Tuning an antibody Fv against a DUF1918 domain-containing protein

The target, a DUF1918 domain-containing protein from Actinomycetota: MEIGTRVEVRNNFDHEWARGFEVIEVDMVSEEPAYRVKRTADGRPLPVWFTEDSIREERRGRGMWWV

The starting antibody: VH: EVQLVQSGAEVKKPGSSVKVSCKASGYTFGKYSINWVRQAPGQGLEWMGEIMPVLGIPFYAQKFQGRVTITADKSTSTAYMELSSLRSEDTAVYYCARSEYEEGGPKGFDYWGQGTTVTVSS VL: DIQMTQSPSSLSASVGDRVTITCRISENIYNNLAWYQQKPGKAPKLLIYAADNLEDGVPSRFSGSGSGTDFTLTISSLQPEDFATYYCQHQYGDEDTFGQGTKLEIK

A model of the two together, with the target as the first chain:
């Protein structure tokens, strides 16, 4: 995933996805990429890194229910 | 109806800690952030931090970094704010407040708790 | 850090007056500004969000304007119940900072 991609994220203990984030940094330190994101509503960067199984591209479509 | 109900008033000694609770009802707890705001007597509002309960991720104002801990328990729809190493200048009313974070643009803090008075005196 | 200057710090006005309170921010926050009213002994009440959106249940005499760095709260015809302290708040970047407040006294 590239910088600027709109994404959903989750924590490691809960499978519930949270919408409304954007990738701001990608780290390829090992073979597994890690991502930092910001909340698109206010631009607030999240203080944690997300691995690939905790981040996914946000579903498209204005007719989709956000909640 | 949306409600945020806070724990009762506290009187504390300098150097101790306080933990204030904020129980939410009337909405899906995980869909909104809970913010903590304090107000010293005769002073303005001061944002302390927020938590996103769905992710369990807190954000702290730089002024409080290292002294404040904000947590949430989704099973009880309750947020907590703990402030350590208390000083007399921490005497204030502490509020919790809800904010939306998933829609385009911020929408302010639309619901507030009743406030919790914390008095720090020797 | 983003600096906020709310002005005036206090003012006195008569019922029916048009009152203007301003909030100036040190960098572009787009429309990420809210206004609150607080009466003594009570929690703040949201009036305006996203610079110019009136919160449900707030009287239409309240309005917000501005974008970028300069924002204004206007009360078009002051009522006796508008005696309160008013706060602006930015909701941009790392923190949700409040202005110092404006105490509005009714003559």
């Amino acid at each position: 995933m590239e910088i600027g991609t709109r994404v959903e994220v989750r924590n490691n203990f809960d499978h519930e996805w949270a919408r409304g984030f954007e990738v701001i940094e990608v780290d390829m330190v090992s073979e597994e990429p890690a991502y930092r994101v910001k909340r698109t509503a206010d631009g607030r960067p999240l203080p944690v890194w997300f691995t690939e199984d905790s981040i996914r591209e946000e579903r498209r479509g204005r007719g989709m229910w956000w909640v | 109806e949306v409600q945020l109900v806070q724990s009762g008033a506290e009187v504390k000694k300098p150097g101790s800690s306080v933990k204030v609770s904020c129980k939410a009802s009337g909405y899906t707890f995980g869909k909104y952030s809970i913010n903590w705001v304090r107000q010293a007597p005769g002073q303005g509002l001061e944002w302390m931090g927020e938590i996103m309960p769905v992710l369990g991720i807190p954000f702290y104002a730089q002024k409080f970094q290292g002294r404040v801990t904000i947590t949430a328990d989704k099973s009880t729809s309750t947020a907590y704010m703990e402030l350590s190493s208390l000083r007399s200048e921490d005497t204030a009313v502490y509020y919790c407040a809800r904010s939306e974070y998933e829609e385009g643009g911020p929408k302010g803090f639309d619901y507030w708790g009743q406030g919790t008075t914390v008095t720090v005196s020797s | 850090d983003i600096q906020m200057t709310q002005s005036p710090s206090s003012l006195s006005a008569s019922v029916g007056d048009r009152v203007t309170i301003t909030c100036r921010i040190s960098e572009n926050i787009y429309n990420n500004l809210a206004w609150y009213q607080q009466k003594p002994g009570k929690a703040p009440k949201l009036l305006i969000y996203a610079a110019d959106n009136l919160e449900d249940g707030v009287p239409s005499r309240f309005s917000g304007s501005g974008s970028g760095t300069d924002f204004t709260l206007t009360i078009s015809s002051l009522q006796p119940e508008d005696f309160a302290t008013y706060y602006c708040q930015h909701q941009y970047g790392d923190e949700d900072t409040f202005g110092q407040g404006t105490k509005l006294e009714i003559k």

Antibody residues are labelled VH or VL and numbered sequentially along each chain; unlabelled residues belong to the target. Every structure and every effect on binding described here is computed, not measured.

The site has two main parts. At the first, CDR-H2 rests on target Val9, Arg10, Asn11, Glu16, Ala18 and Phe21. The second is strand residue Arg39 and the loop that follows it, where VH Glu50 pairs with Arg39 and Arg44, VH Ile57 and Phe59 meet Pro47, and CDR-L3 binds Asp42 and Arg44. The starting antibody is the first running best.

1. VH p.Leu55Asn with VH p.Pro58Trp is predicted to be a large regression from the running best. VH Leu55 normally nestles against Val9, Arg10 and Ala18, with a backbone hydrogen bond to Asn11, while VH Pro58 only grazes Pro47. The variant has no reliable pose. Lost hydrophobic contact or an altered loop shape could be responsible.

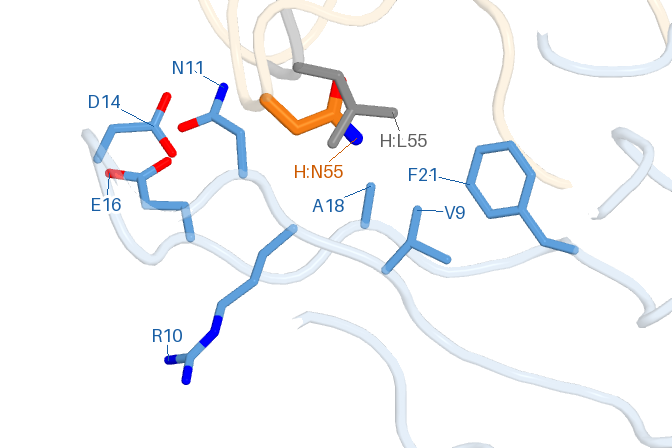
VH p.Leu55Asn near Val9, Arg10, Asn11 and Ala18, with the old side chain gray, the new one orange and target residues blue. The close-ups each come from a single predicted structure, whose polar contacts are dashed; the description keeps to bonds found in a majority of the models.

2. The short version for VH p.Phe59Gln with VH p.Glu102Gly: likely worse binding. VH Gln59 keeps Arg44 and Pro47 and hydrogen-bonds to the Pro45 backbone, but loses Leu46. Position VH 102 is peripheral in both forms. The new bond may not repay the lost ring, though glycine could also loosen CDR-H3.

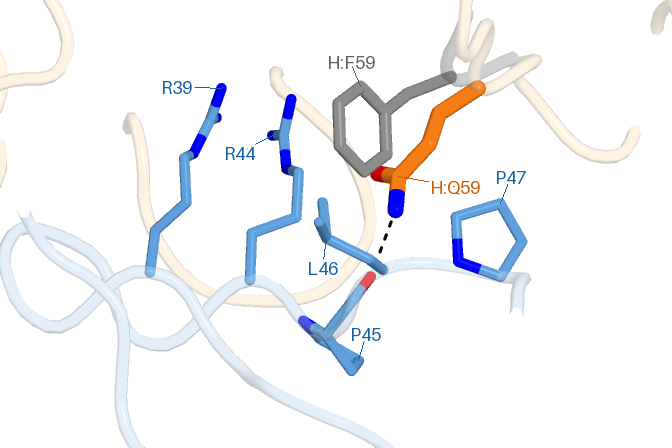
VH p.Phe59Gln beside Arg44, Pro45, Leu46 and Pro47.

3. For the VH p.Val54Ile and VH p.Tyr101Leu variant, predicted affinity holds steady. VH Ile54 adds Ala18 to the existing Glu16 contact, and VH Leu101 lies against Arg39 as tyrosine did. The backbone bond from VH Leu55 to Asn11 disappears. Gains and losses may cancel, and neither mutation is kept here.

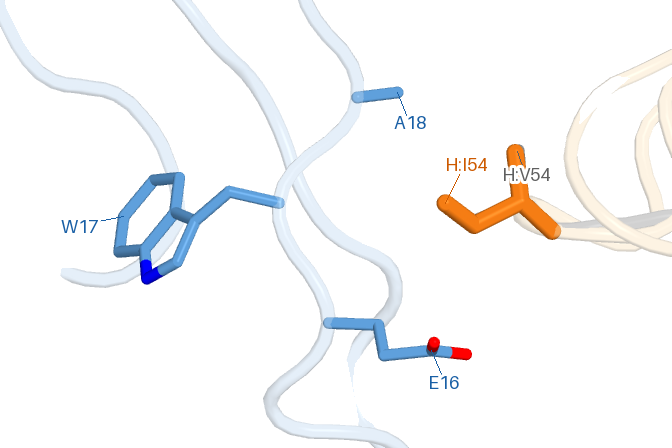
VH p.Val54Ile beside Glu16, Trp17 and Ala18.

4. With VH p.Lys31Trp installed, the antibody is expected to be an equivalent binder. Neither side chain makes a lasting target contact from this CDR-H1 position, so the large ring seems to have nothing to grip. VH Lys31 stays.

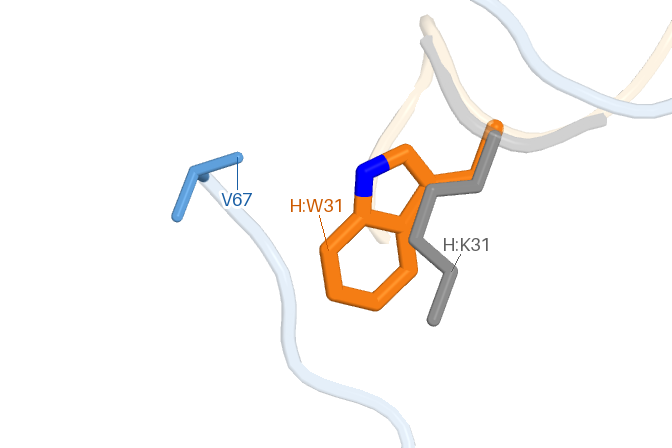
VH p.Lys31Trp, shown with target Val67.

5. VH p.Ile57Glu with VH p.Phe59Tyr computes as a large regression from the running best. Both original residues touch Pro47, and VH Phe59 also covers Arg44 and Leu46. The model cannot place the variant with confidence. A charge and a hydroxyl may be costly to bury on this largely nonpolar patch.

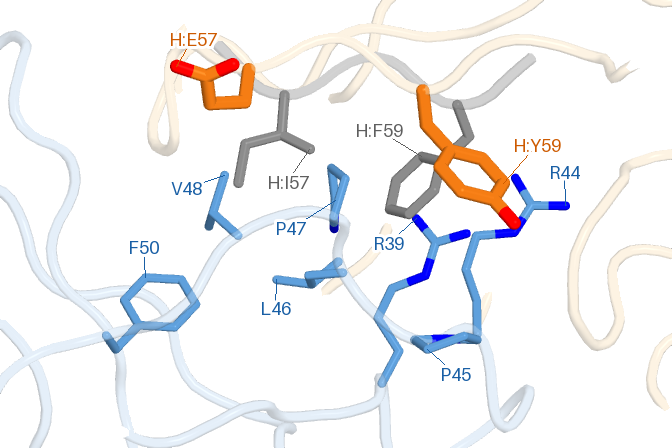
VH p.Ile57Glu and VH p.Phe59Tyr near Arg44, Leu46 and Pro47.

6. The short version for VH p.Ile57Asn with VH p.Pro106His: likely much worse binding. No dependable pose emerges. VH Pro106 only brushes Ala41, so suspicion falls on a second polar replacement for VH Ile57 against Pro47, although the histidine may contribute.

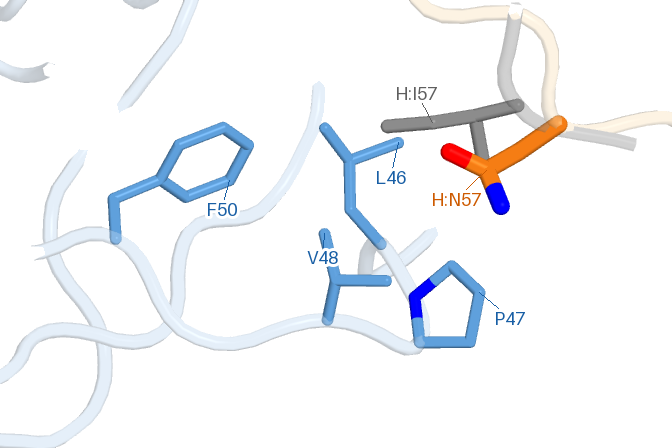
VH p.Ile57Asn near Leu46, Pro47, Val48 and Phe50.

7. For the VH p.Phe59Trp and VH p.Tyr101Asp variant, predicted affinity declines. VH Trp59 keeps phenylalanine's contacts and bonds to the Pro45 backbone, while VH Asp101 gains a salt bridge to Arg39. However, VH Met52 loses Arg39, and VL Glu95 loses a backbone bond to Arg44. The new polar links may not repay the cost of shedding water.

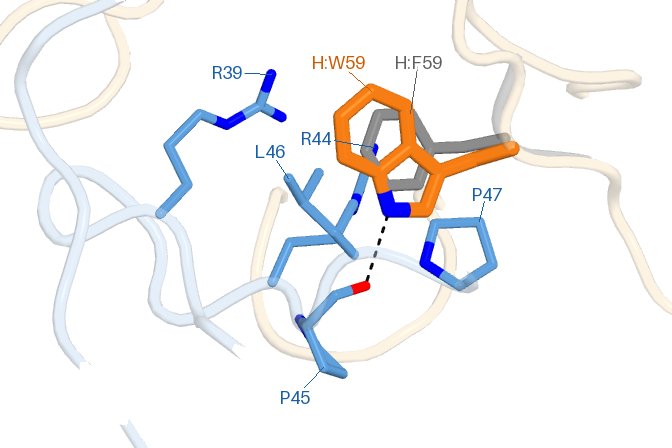
VH p.Phe59Trp beside Arg39, Arg44, Pro45, Leu46 and Pro47.

8. With VH p.Leu55Thr installed, the antibody is expected to be an inferior binder. Its pose is uncertain, but this single mutation shows that the position matters to the prediction. Threonine is shorter and more polar, and probably cannot fill leucine's place against Val9, Arg10 and Ala18.

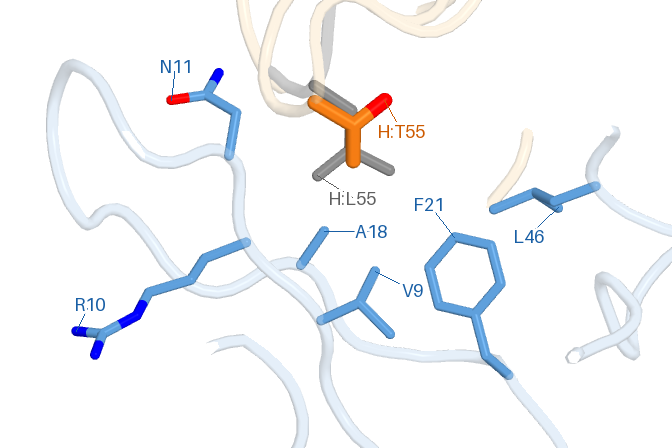
VH p.Leu55Thr near Val9, Arg10, Ala18 and Phe21.

9. VH p.Glu50Phe with VH p.Met52Tyr is modelled as a large regression from the running best. Phenylalanine cannot make VH Glu50's salt bridges to Arg39 and Arg44, and a rigid ring replaces the flexible methionine against Phe21 and Arg39. With no trustworthy pose, lost charge pairing and crowding both remain plausible causes.

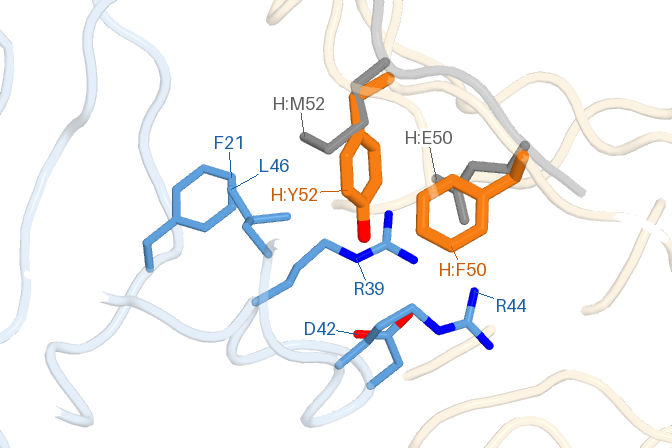
VH p.Glu50Phe and VH p.Met52Tyr near Phe21, Arg39 and Arg44.

10. The short version for VH p.Ile57Trp: likely worse binding. The ring reaches Val48 and Phe50 but leaves Pro47, which VH Phe59 also loses. Tryptophan appears too bulky to preserve the original fit, so hydrophobicity alone seems insufficient here.

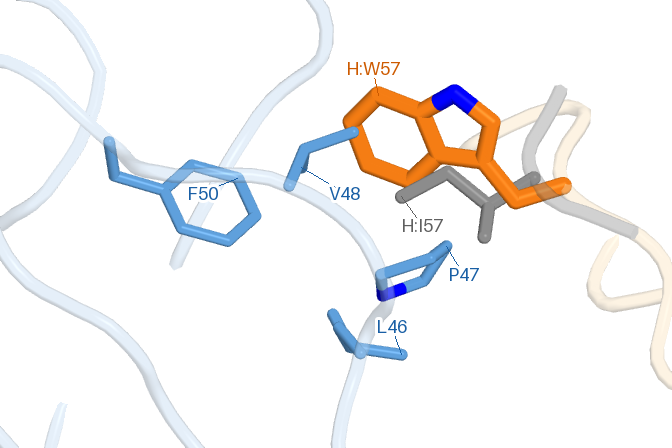
VH p.Ile57Trp beside Pro47, Val48 and Phe50.

11. For the VH p.Leu55Trp and VH p.Pro106Met variant, predicted affinity declines sharply. The design finds no convincing pose. Tryptophan may overfill leucine's niche by Val9 and Ala18, though the effect of methionine near Ala41 cannot be separated out.

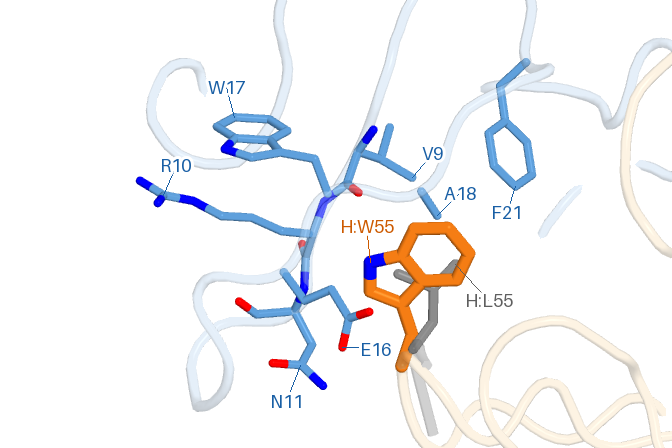
VH p.Leu55Trp laid onto the earlier design's pose, near Val9, Arg10, Asn11 and Ala18.

12. With VH p.Val54Ile installed alone, the antibody is expected to be a superior binder. One extra carbon extends the contact from Glu16 to Ala18, plausibly filling spare room. Elsewhere, VH Pro106 settles onto Ala41 and VH Met52 leaves Arg39. This design becomes the running best, and suggests that VH Leu101 offset the benefit in design 3.

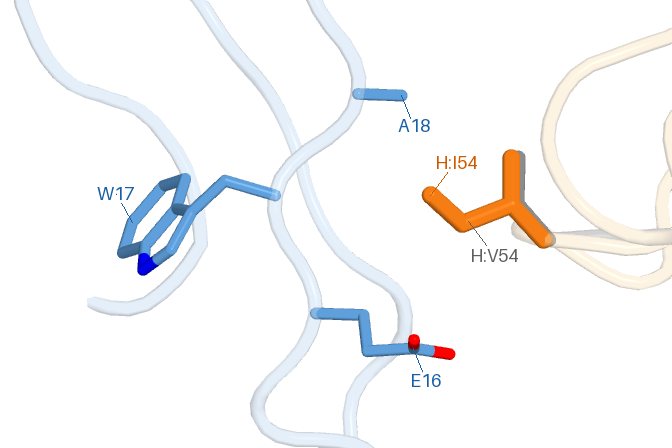
VH p.Val54Ile next to Glu16, Trp17 and Ala18.

13. VH p.Tyr101Phe brings no predicted change from the running best. VH Tyr101 now touches Arg39, Ala41 and Asp42, whereas phenylalanine keeps only Arg39. The hydroxyl and its extra contacts seem to add little, and tyrosine stays.

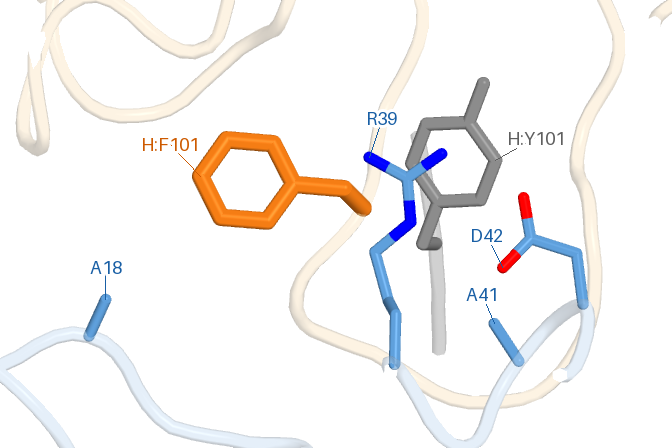
VH p.Tyr101Phe beside Arg39, Ala41 and Asp42.

14. The short version for VL p.Tyr92Gly with VL p.Asp94Glu: likely better binding. Both positions make only light contact, VL 92 with Asp42 (and now Arg44), and VL 94 with Arg44 and Pro45. VH Met52 regains Arg39, but a few other contacts go, so the contacts do not explain the gain. Both mutations join the running best.

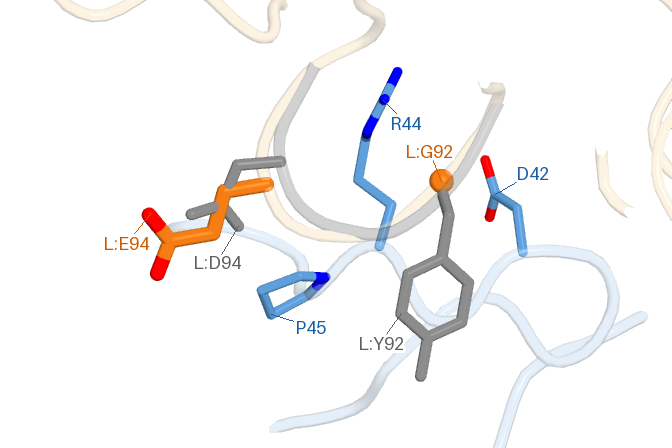
VL p.Tyr92Gly and VL p.Asp94Glu near Asp42, Arg44 and Pro45.

15. For the VL p.Gly92Arg and VL p.Glu95Lys variant, predicted affinity declines steeply. Both positions lose their slight contact with Arg44, and VL Arg92 merely skims Asp42. VH Glu50 ends up near the like-charged Asp42, and VH Phe59 loses Pro47. Added positive charge beside Arg44 may push the interface out of register.

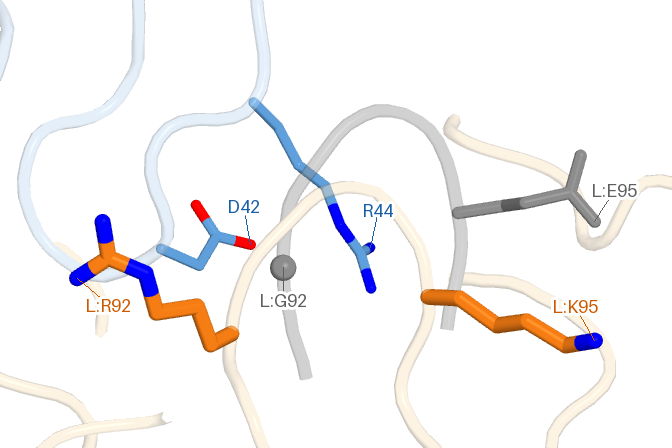
VL p.Gly92Arg and VL p.Glu95Lys near Asp42 and Arg44.

16. With VH p.Ile57Val and VH p.Tyr101Phe installed, the antibody is expected to be an inferior binder. VH Ile57 by now spans Pro47, Val48 and Phe50, while valine reaches only Pro47. VH Phe101 again keeps just Arg39. Since that mutation was neutral in design 13, the shorter valine is the likelier cause.

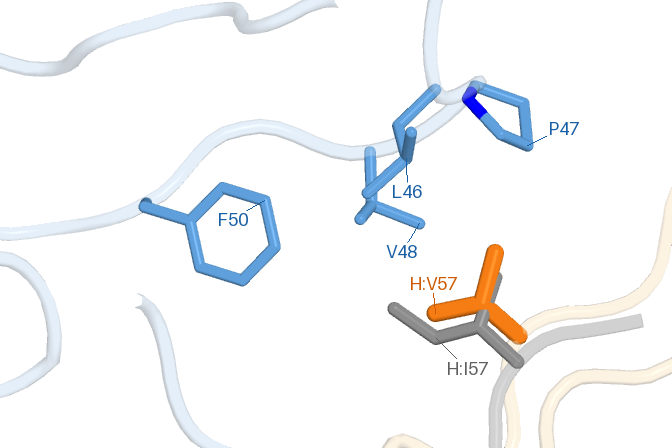
VH p.Ile57Val beside Pro47, Val48 and Phe50.

17. VH p.Gly56Asp with VH p.Pro106Val is a predicted improvement on the running best. VH Asp56, like glycine, only grazes Asn11. VH Val106 adds Ala41 to proline's Asp42 contact, VL Tyr30 closes onto both residues, and VH Ile57 gains Leu46, while VH Lys74 loses its salt bridge to Glu16. A snugger fit around the target loop may explain the gain, though neither mutation is tested alone. Both are kept.

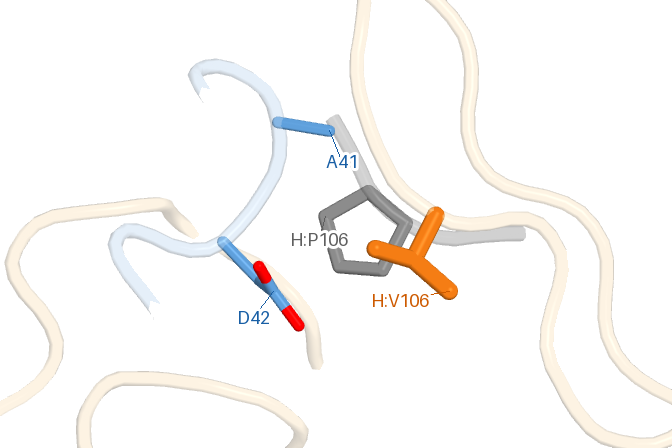
VH p.Pro106Val beside Ala41 and Asp42.

The overall best is design 17, predicted to bind far better than the start and modelled with a confident interface. It carries VH p.Val54Ile, VH p.Gly56Asp, VH p.Pro106Val, VL p.Tyr92Gly and VL p.Asp94Glu.

Its sequence: VH: EVQLVQSGAEVKKPGSSVKVSCKASGYTFGKYSINWVRQAPGQGLEWMGEIMPILDIPFYAQKFQGRVTITADKSTSTAYMELSSLRSEDTAVYYCARSEYEEGGVKGFDYWGQGTTVTVSS VL: DIQMTQSPSSLSASVGDRVTITCRISENIYNNLAWYQQKPGKAPKLLIYAADNLEDGVPSRFSGSGSGTDFTLTISSLQPEDFATYYCQHQGGEEDTFGQGTKLEIK

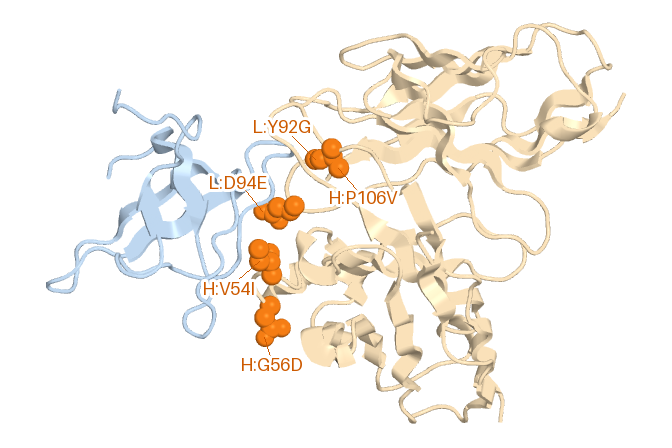
The whole final complex, with the target pale blue, the antibody pale orange and side chains that differ from the start as orange spheres.

For this target, the predictions favor a closely sized hydrophobic CDR-H2: isoleucine at VH 54 against Glu16 and Ala18, leucine at VH 55 against Val9, Arg10, Ala18 and Phe21, and isoleucine at VH 57 against Leu46 and Pro47. With less certainty, because they were changed only in pairs, they favor methionine at VH 52 by Phe21 and phenylalanine at VH 59 over Arg44, Leu46 and Pro47.

The target's arginines appear to want acidic partners, with VH Glu50 bridging Arg39 and Arg44, and VL Asp96 also pairing with Arg44. Tyrosine or phenylalanine at VH 101 suits Arg39. Around the Ala41 to Pro45 loop, the favored design has VH Val106, VL Tyr30 and a CDR-L3 with glycine at VL 92, glutamate at VL 94 and backbone hydrogen bonds to Asp42 and Arg44.

The predictions disfavor polar, shorter or much bulkier residues at VH 55 and 57, paired aromatics at VH 50 and 52, and added positive charge in CDR-L3 near Arg44.